Researcher: A tryptophan sits amid the hydrophobic site on our target, a PadR family transcriptional regulator from the Terrabacteria group.

The target sequence is: MNTQFKKGVLELIVLKAIVSDDLYGYQLVSRINEVIQVNEGTIYPLLKRLSNDRLLESYLKESTEGPPRKYYHITSLGLERYDALLSEWTDFSDSVNAYLKGVE

The starting minibinder, 81 residues long, is: SFVRVTEELMKLVKNMKPSSPFMKEFQKVFLKFLKKELKKAKKYEKKHGLPSKKETSKFADYIRKMMNKNFMDFLKKLANN

Predicted structure:
Amino acid sequence: MNTQFKKGVLELIVLKAIVSDDLYGYQLVSRINEVIQVNEGTIYPLLKRLSNDRLLESYLKESTEGPPRKYYHITSLGLERYDALLSEWTDFSDSVNAYLKGVE
Amino acid sequence: SFVRVTEELMKLVKNMKPSSPFMKEFQKVFLKFLKKELKKAKKYEKKHGLPSKKETSKFADYIRKMMNKNFMDFLKKLANN
């Protein structure tokens, strides 16, 4: 397994975590950890890279419970990337499911 | 039969040509799973005979669930390395 391959998997997981809702740092790490165990030292550099690639963007939102929180929002380009990454799995699973449906 | 379903599914998966190294590796993972299931299916049918249509439908659901579980486990291994 090469490094570019691992980056694609992590990218998919991060984009999936924010596709439905904007999340701030703690929420995002928590939601990703529901799927895989990963530390902040891995997640935050990836978020910076995805922002630099314009796949997501960040903004500050005021909080009554402390300092402003940095939220992450998936962009239209990020949605395209998410859909592209997901399609590789979808093609595989659709073929298997089509066969299995004929058995039922 | 569970044996026939598993053999035909293995043939289908072997003939897939995934474009990415990511899905090529998962293809190997899923084929390994199906090979184990084939051994179980042969033992079951030797002991119990051919399954009913209802039993075959439950087997298909099981395979579908295990494909999804194997994919999630595969992602976890990749992300944690």
């Amino acid at each position: 397994m090469n490094t570019q391959f691992k980056k694609g998997v992590l990218e998919l997981i991060v984009l999936k975590a924010i596709v439905s809702d904007d999340l701030y740092g703690y929420q995002l790490v928590s939601r990703i950890n529901e799927v895989i165990q990963v530390n902040e030292g891995t997640i935050y550099p990836l978020l910076k890279r995805l922002s630099n690639d314009r796949l997501l963007e960040s903004y500050l939102k005021e909080s009554t419970e402390g300092p402003p929180r940095k939220y992450y929002h998936i962009t239209s380009l990020g949605l395209e990337r998410y859909d592209a990454l997901l399609s590789e799995w979808t093609d595989f699973s659709d073929s298997v499911n089509a066969y299995l449906k004929g058995v039922e | 039969s569970f044996v026939r379903v598993t053999e035909e599914l293995m043939k289908l998966v072997k003939n897939m040509k995934p474009s990415s190294p990511f899905m090529k590796e998962f293809q190997k993972v899923f084929l390994k799973f199906l090979k184990k299931e084939l051994k179980k299916a042969k033992k079951y049918e030797k002991k119990h005979g051919l399954p009913s249509k209802k039993e075959t439908s439950k087997f298909a659901d099981y395979i579908r669930k295990m494909m999804n579980k194997n994919f999630m486990d595969f992602l976890k291994k990749l992300a944690n390395n």

How do they meet?

Modeller: That tryptophan, target Trp89, joins Phe92 in contacting binder Met23, Phe26 and Met67. The binder's first helix lies against target Tyr99, while its third runs from target Leu100 across to Val9 and Ile36. All structures and outcomes here are computed predictions, with no binding measurements behind them.

Researcher: What does Ser57→Arg do in the binder's third helix?

Modeller: The mutant ranks about level with the start. Serine only grazes target Glu104, whereas arginine rests against it, but binder Arg64 loses its salt bridge to that glutamate. The effects may cancel.

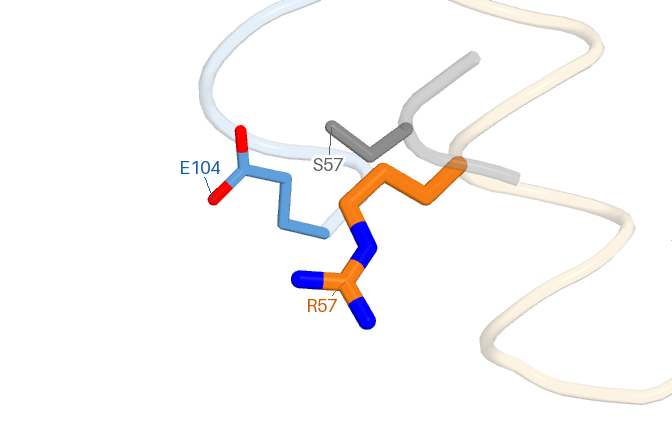
Ser57→Arg beside target Glu104, with the old side chain gray, the new one orange and target residues blue. Dashes in these pictures mark polar contacts in a single prediction; the text follows the consensus of the predictions, so the two can differ.

Researcher: And Arg64→Gln, further along that helix?

Modeller: It is predicted to be harmless. Glutamine keeps the hydrogen bond to target Asn97 but gives up Leu100 and the Glu104 salt bridge. Binder Asp61 also stops sitting near the like-charged Glu104, which may compensate.

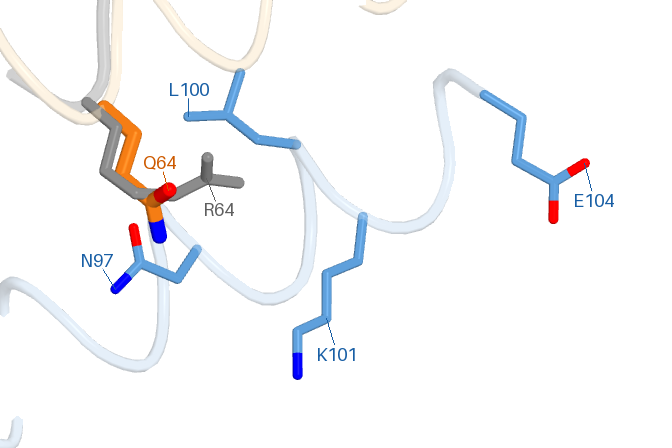
Arg64→Gln with target Asn97, Leu100, Lys101 and Glu104.

Researcher: What about Asn68→Met together with Asn80→His?

Modeller: The ranking hardly moves. In the third helix, methionine settles against target Trp89, which asparagine only brushed, but binder Met67 loses that contact. His80 finds no steady partner, where asparagine skimmed target Gln37 and Val38.

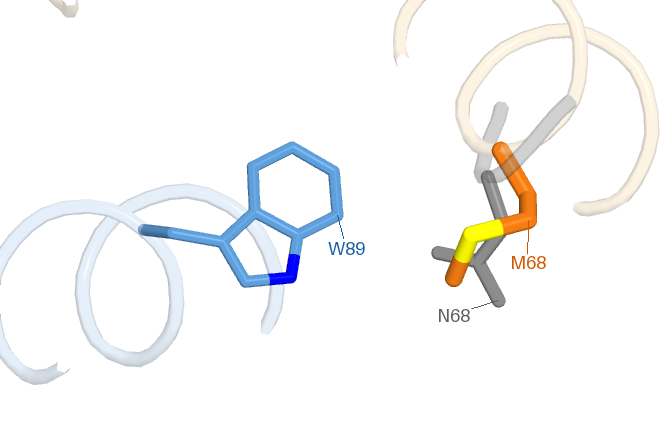
Asn68→Met beside target Trp89.

Researcher: How does Met67→Leu fare?

Modeller: There is no predicted gain or loss. Leucine touches the same target residues, Trp89, Phe92, Ser93 and Val96, so this central patch seems to accept either hydrophobic shape.

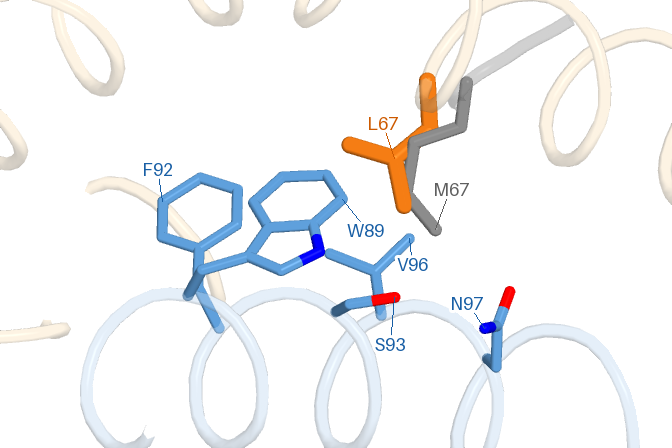
Met67→Leu among target Trp89, Phe92, Ser93 and Val96.

Researcher: What if a side chain shrinks, as in Ile63→Val?

Modeller: That ranks about the same. Valine is one carbon smaller but still reaches target Leu100 from the third helix.

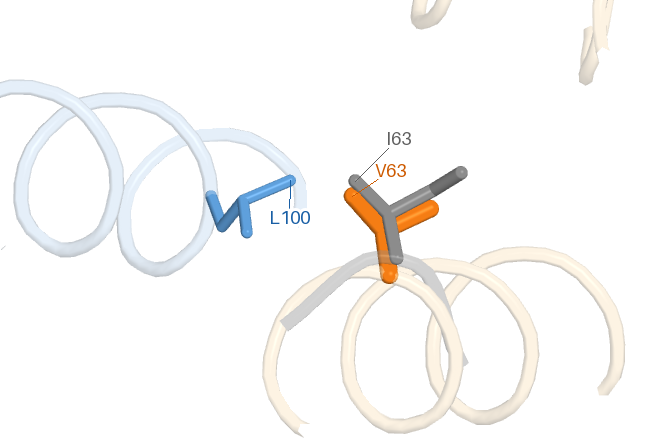
Ile63→Val beside target Leu100.

Researcher: And the more flexible Ile63→Met?

Modeller: It too is predicted to be harmless. Methionine keeps the contact with target Leu100, and binder Phe74 picks up target Phe5 without evident benefit.

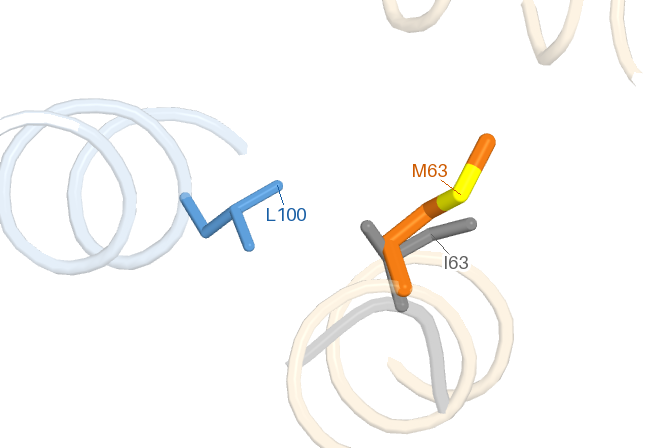
Ile63→Met beside target Leu100.

Researcher: What comes of Ala60→Ser, a turn earlier?

Modeller: Predicted binding is essentially unchanged. Serine lies against target Leu100 and Glu104 as alanine did, and its hydroxyl adds no hydrogen bond to them. The start remains the running best.

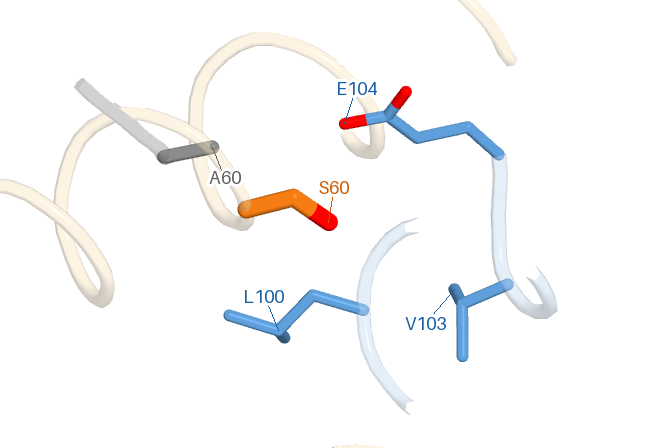
Ala60→Ser with target Leu100, Val103 and Glu104.

Researcher: What about Ser20→Met, in the loop before the second helix?

Modeller: This mutant ranks better and becomes the running best. Serine offered a hydrogen bond to target Glu88. Methionine lies along Ala84, Leu85 and Glu88, with a backbone hydrogen bond to that glutamate. The likely benefit is covering more of the target helix while retaining a polar anchor.

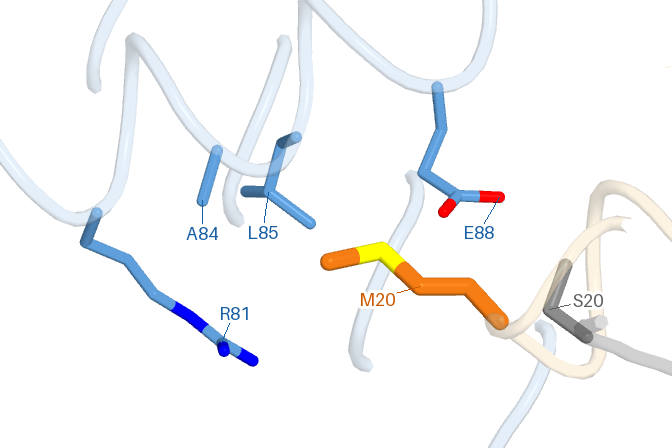
Ser20→Met with target Arg81, Ala84, Leu85 and Glu88.

Researcher: With Met20 in place, what does Ser57→Arg do?

Modeller: It ranks level with the running best and is not kept. Unlike serine, arginine forms a salt bridge with target Glu104 and hydrogen bonds to the backbone of Leu100, Lys101 and Val103. Competition from water may limit what those bonds are worth.

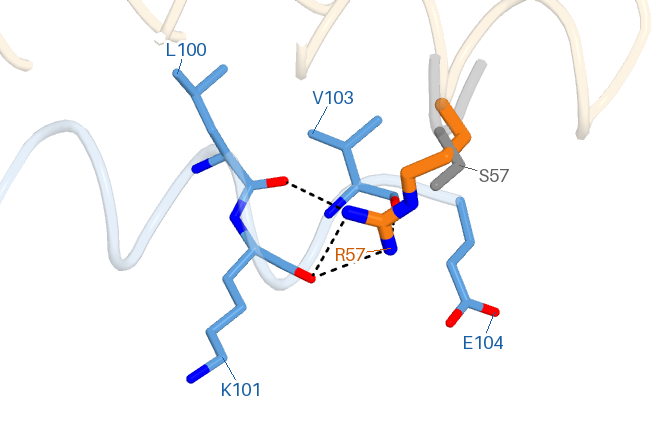
Ser57→Arg with target Leu100, Lys101, Val103 and Glu104.

Researcher: And Arg64→Gln on this background?

Modeller: The predicted effect is neutral. Here arginine simply leans on target Asn97, and glutamine adds a hydrogen bond to it without shifting the ranking. Arg64 stays.

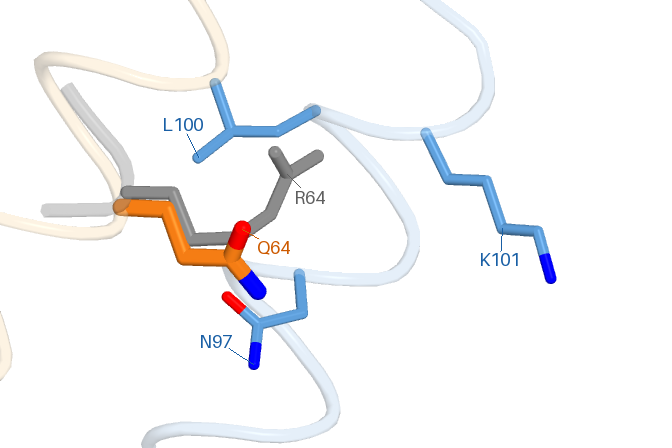
Arg64→Gln with target Asn97, Leu100 and Lys101.

Researcher: How about Pro21→Ser with Asn81→Asp?

Modeller: The pair ranks about the same and is left behind. At the start of the second helix, serine touches target Phe5 as proline did. At the binder's tail, aspartate trades a backbone hydrogen bond with target Lys6 for contact with Met1.

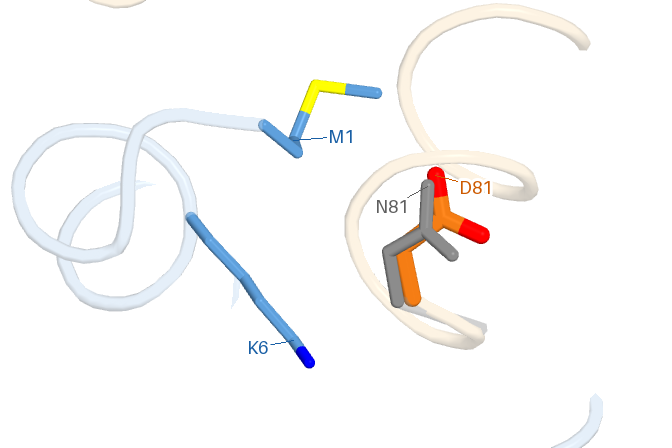
Asn81→Asp with target Met1 and Lys6.

Researcher: What does Leu75→Gln do, late in the third helix?

Modeller: It is predicted to improve binding and is carried forward. Leucine touched target Val9, while glutamine reaches both Val9 and Ile36. Elsewhere, binder Pro21 gains target Gln4, and binder Phe22 gains target Leu85 and Glu88. The new amide makes no hydrogen bond to the target, so a better overall fit is the plausible reason.

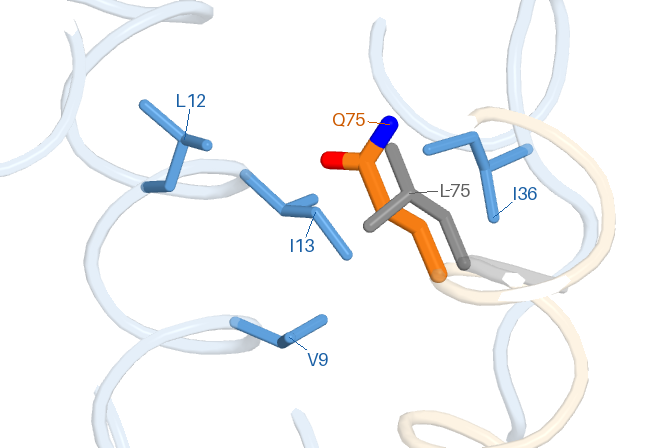
Leu75→Gln among target Val9, Leu12, Ile13 and Ile36.

Researcher: And Ser57→Asn combined with Ala79→Glu?

Modeller: That is a predicted loss, so neither is kept. Asparagine makes fuller contact with target Glu104, and glutamate touches target Val38 as alanine did. However, binder Lys76 loses target Ile36, and binder Asn80 loses its hydrogen bond to the backbone of target Gln37. A larger, charged residue may unsettle the fit against this loop, though the pair leaves the cause open.

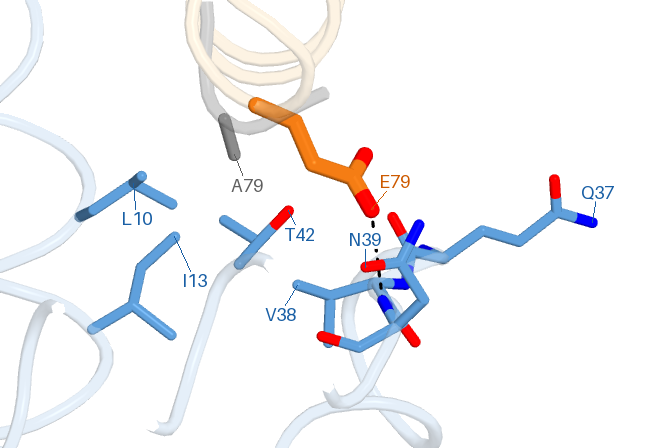
Ala79→Glu with target Leu10, Ile13, Gln37, Val38, Asn39 and Thr42.

Researcher: What about Ile63→Leu with Arg64→Gln?

Modeller: Together they rank better, and both enter the running best. Leucine keeps target Leu100. Glutamine gives up Leu100 and the Glu104 salt bridge for a hydrogen bond to target Asn97. Binder Ala60 gains target Val103, and binder Asp61 no longer sits near Glu104, possibly easing repulsion. Gln64 alone was neutral on earlier backgrounds and Leu63 never appears alone, so the credit belongs to the pair.

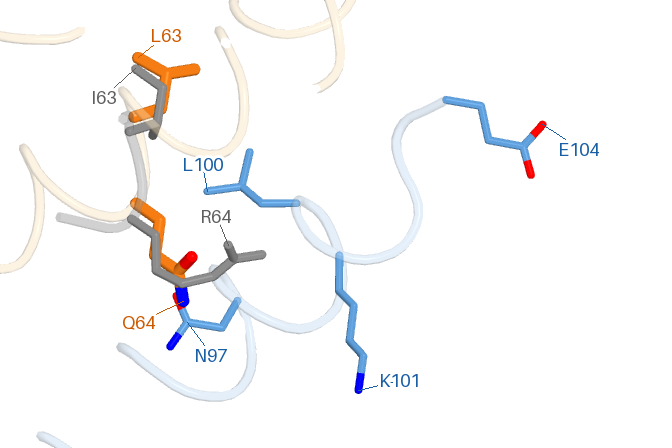
Ile63→Leu and Arg64→Gln with target Asn97, Leu100, Lys101 and Glu104.

Researcher: How does Leu78→Ala fare, near the end of that helix?

Modeller: It is predicted to be helpful and is retained. Leucine touched target Phe5 and Val9. Alanine keeps only Val9, but binder Phe74 now meets Phe5, suggesting that the smaller side chain lets the two aromatic rings come together.

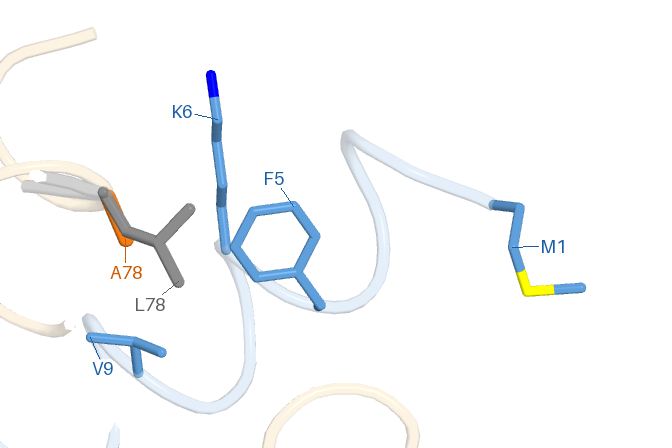
Leu78→Ala with target Met1, Phe5, Lys6 and Val9.

Researcher: In the first helix, what does Glu8→Tyr do?

Modeller: The ranking holds steady, so Glu8 stays. Tyrosine still lies against target Tyr99 but lacks glutamate's hydrogen bond to it. Binder Leu9 gains target Leu100, which may offset that.

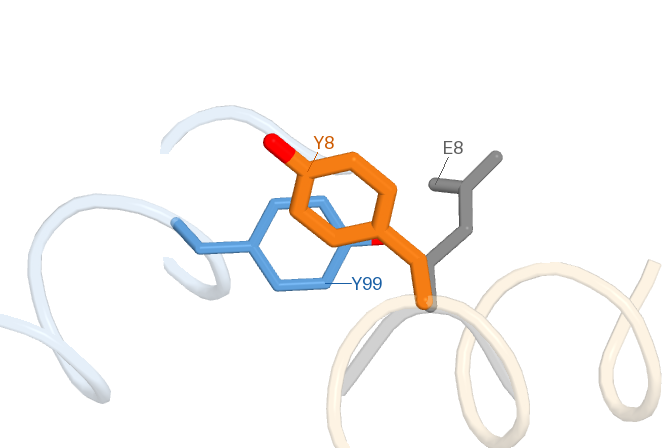
Glu8→Tyr beside target Tyr99.

Researcher: And Glu8→Leu?

Modeller: This mutant ranks far worse and is dropped. Leucine also touches target Tyr99 without the hydrogen bond, so losing that bond cannot be the whole story. Binder Val5 gains a backbone hydrogen bond to Tyr99, while distant binder Gln75 and Ala79 lose target Ile36 and Val38, respectively. The binder may shift as a whole, but the contacts do not clearly explain so large a loss.

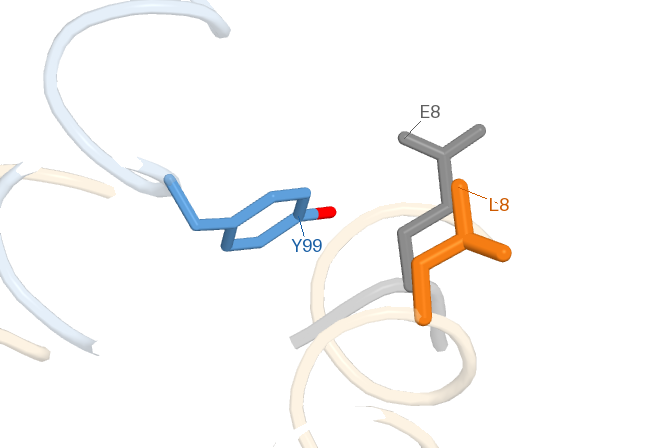
Glu8→Leu beside target Tyr99.

Researcher: What about the binder's Leu12→Phe with Ala79→Ser?

Modeller: They are predicted to impair binding, and neither is kept. Phenylalanine adds target Ser95 to the Tyr99 contact, and serine still touches target Val38. Nearby packing rearranges: binder Leu9 trades target Val96 for Leu100, binder Met16 trades target Ser95 for Val96, and binder Val13 loses target Phe92. The ring may crowd the first helix, but neither replacement is isolated.

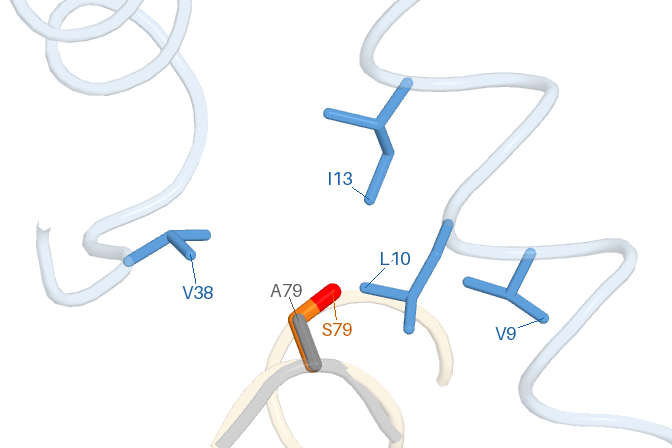
Ala79→Ser with target Val9, Leu10, Ile13 and Val38.

Researcher: Which design ranks highest overall?

Modeller: The one carrying Ser20→Met, Ile63→Leu, Arg64→Gln, Leu75→Gln and Leu78→Ala. It ranks far better than the start, and its interface is predicted with confidence.

Its sequence is: SFVRVTEELMKLVKNMKPSMPFMKEFQKVFLKFLKKELKKAKKYEKKHGLPSKKETSKFADYLQKMMNKNFMDFQKKAANN

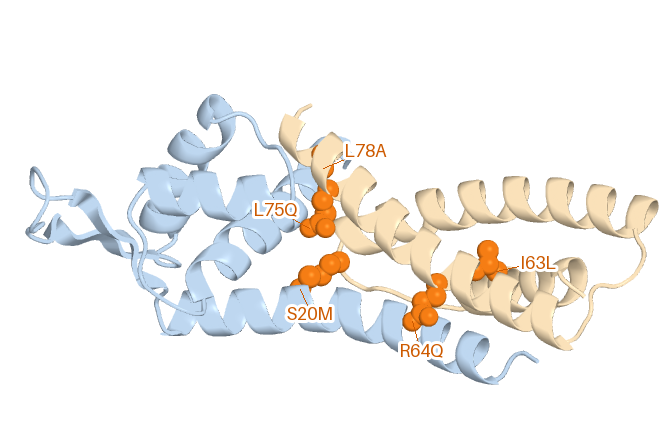
The whole final complex, with the target pale blue, the binder pale orange and side chains that differ from the start as orange spheres.

Researcher: So what does this target want from a binder?

Modeller: The predictions favor a hydrophobic center, with binder Met23, Phe26, Met67 and Phe71 covering the patch around target Trp89 and Phe92, and leucine tolerated at 67. Beside it, they favor a long nonpolar side chain at binder position 20, reaching target Ala84 and Leu85. Near target Leu100 and Asn97, they prefer binder Leu63 paired with the neutral, polar Gln64. Against target Val9, glutamine at binder position 75 and a small alanine at 78 each outrank leucine, so more hydrophobic bulk is not always preferred.

Opposite target Tyr99, they favor glutamate or tyrosine at binder position 8 and weigh heavily against leucine. They also support keeping binder Leu12 and Ala79, although that evidence comes only from paired replacements. Extra polar contacts from binder position 57 to the target's tail bring no predicted gain.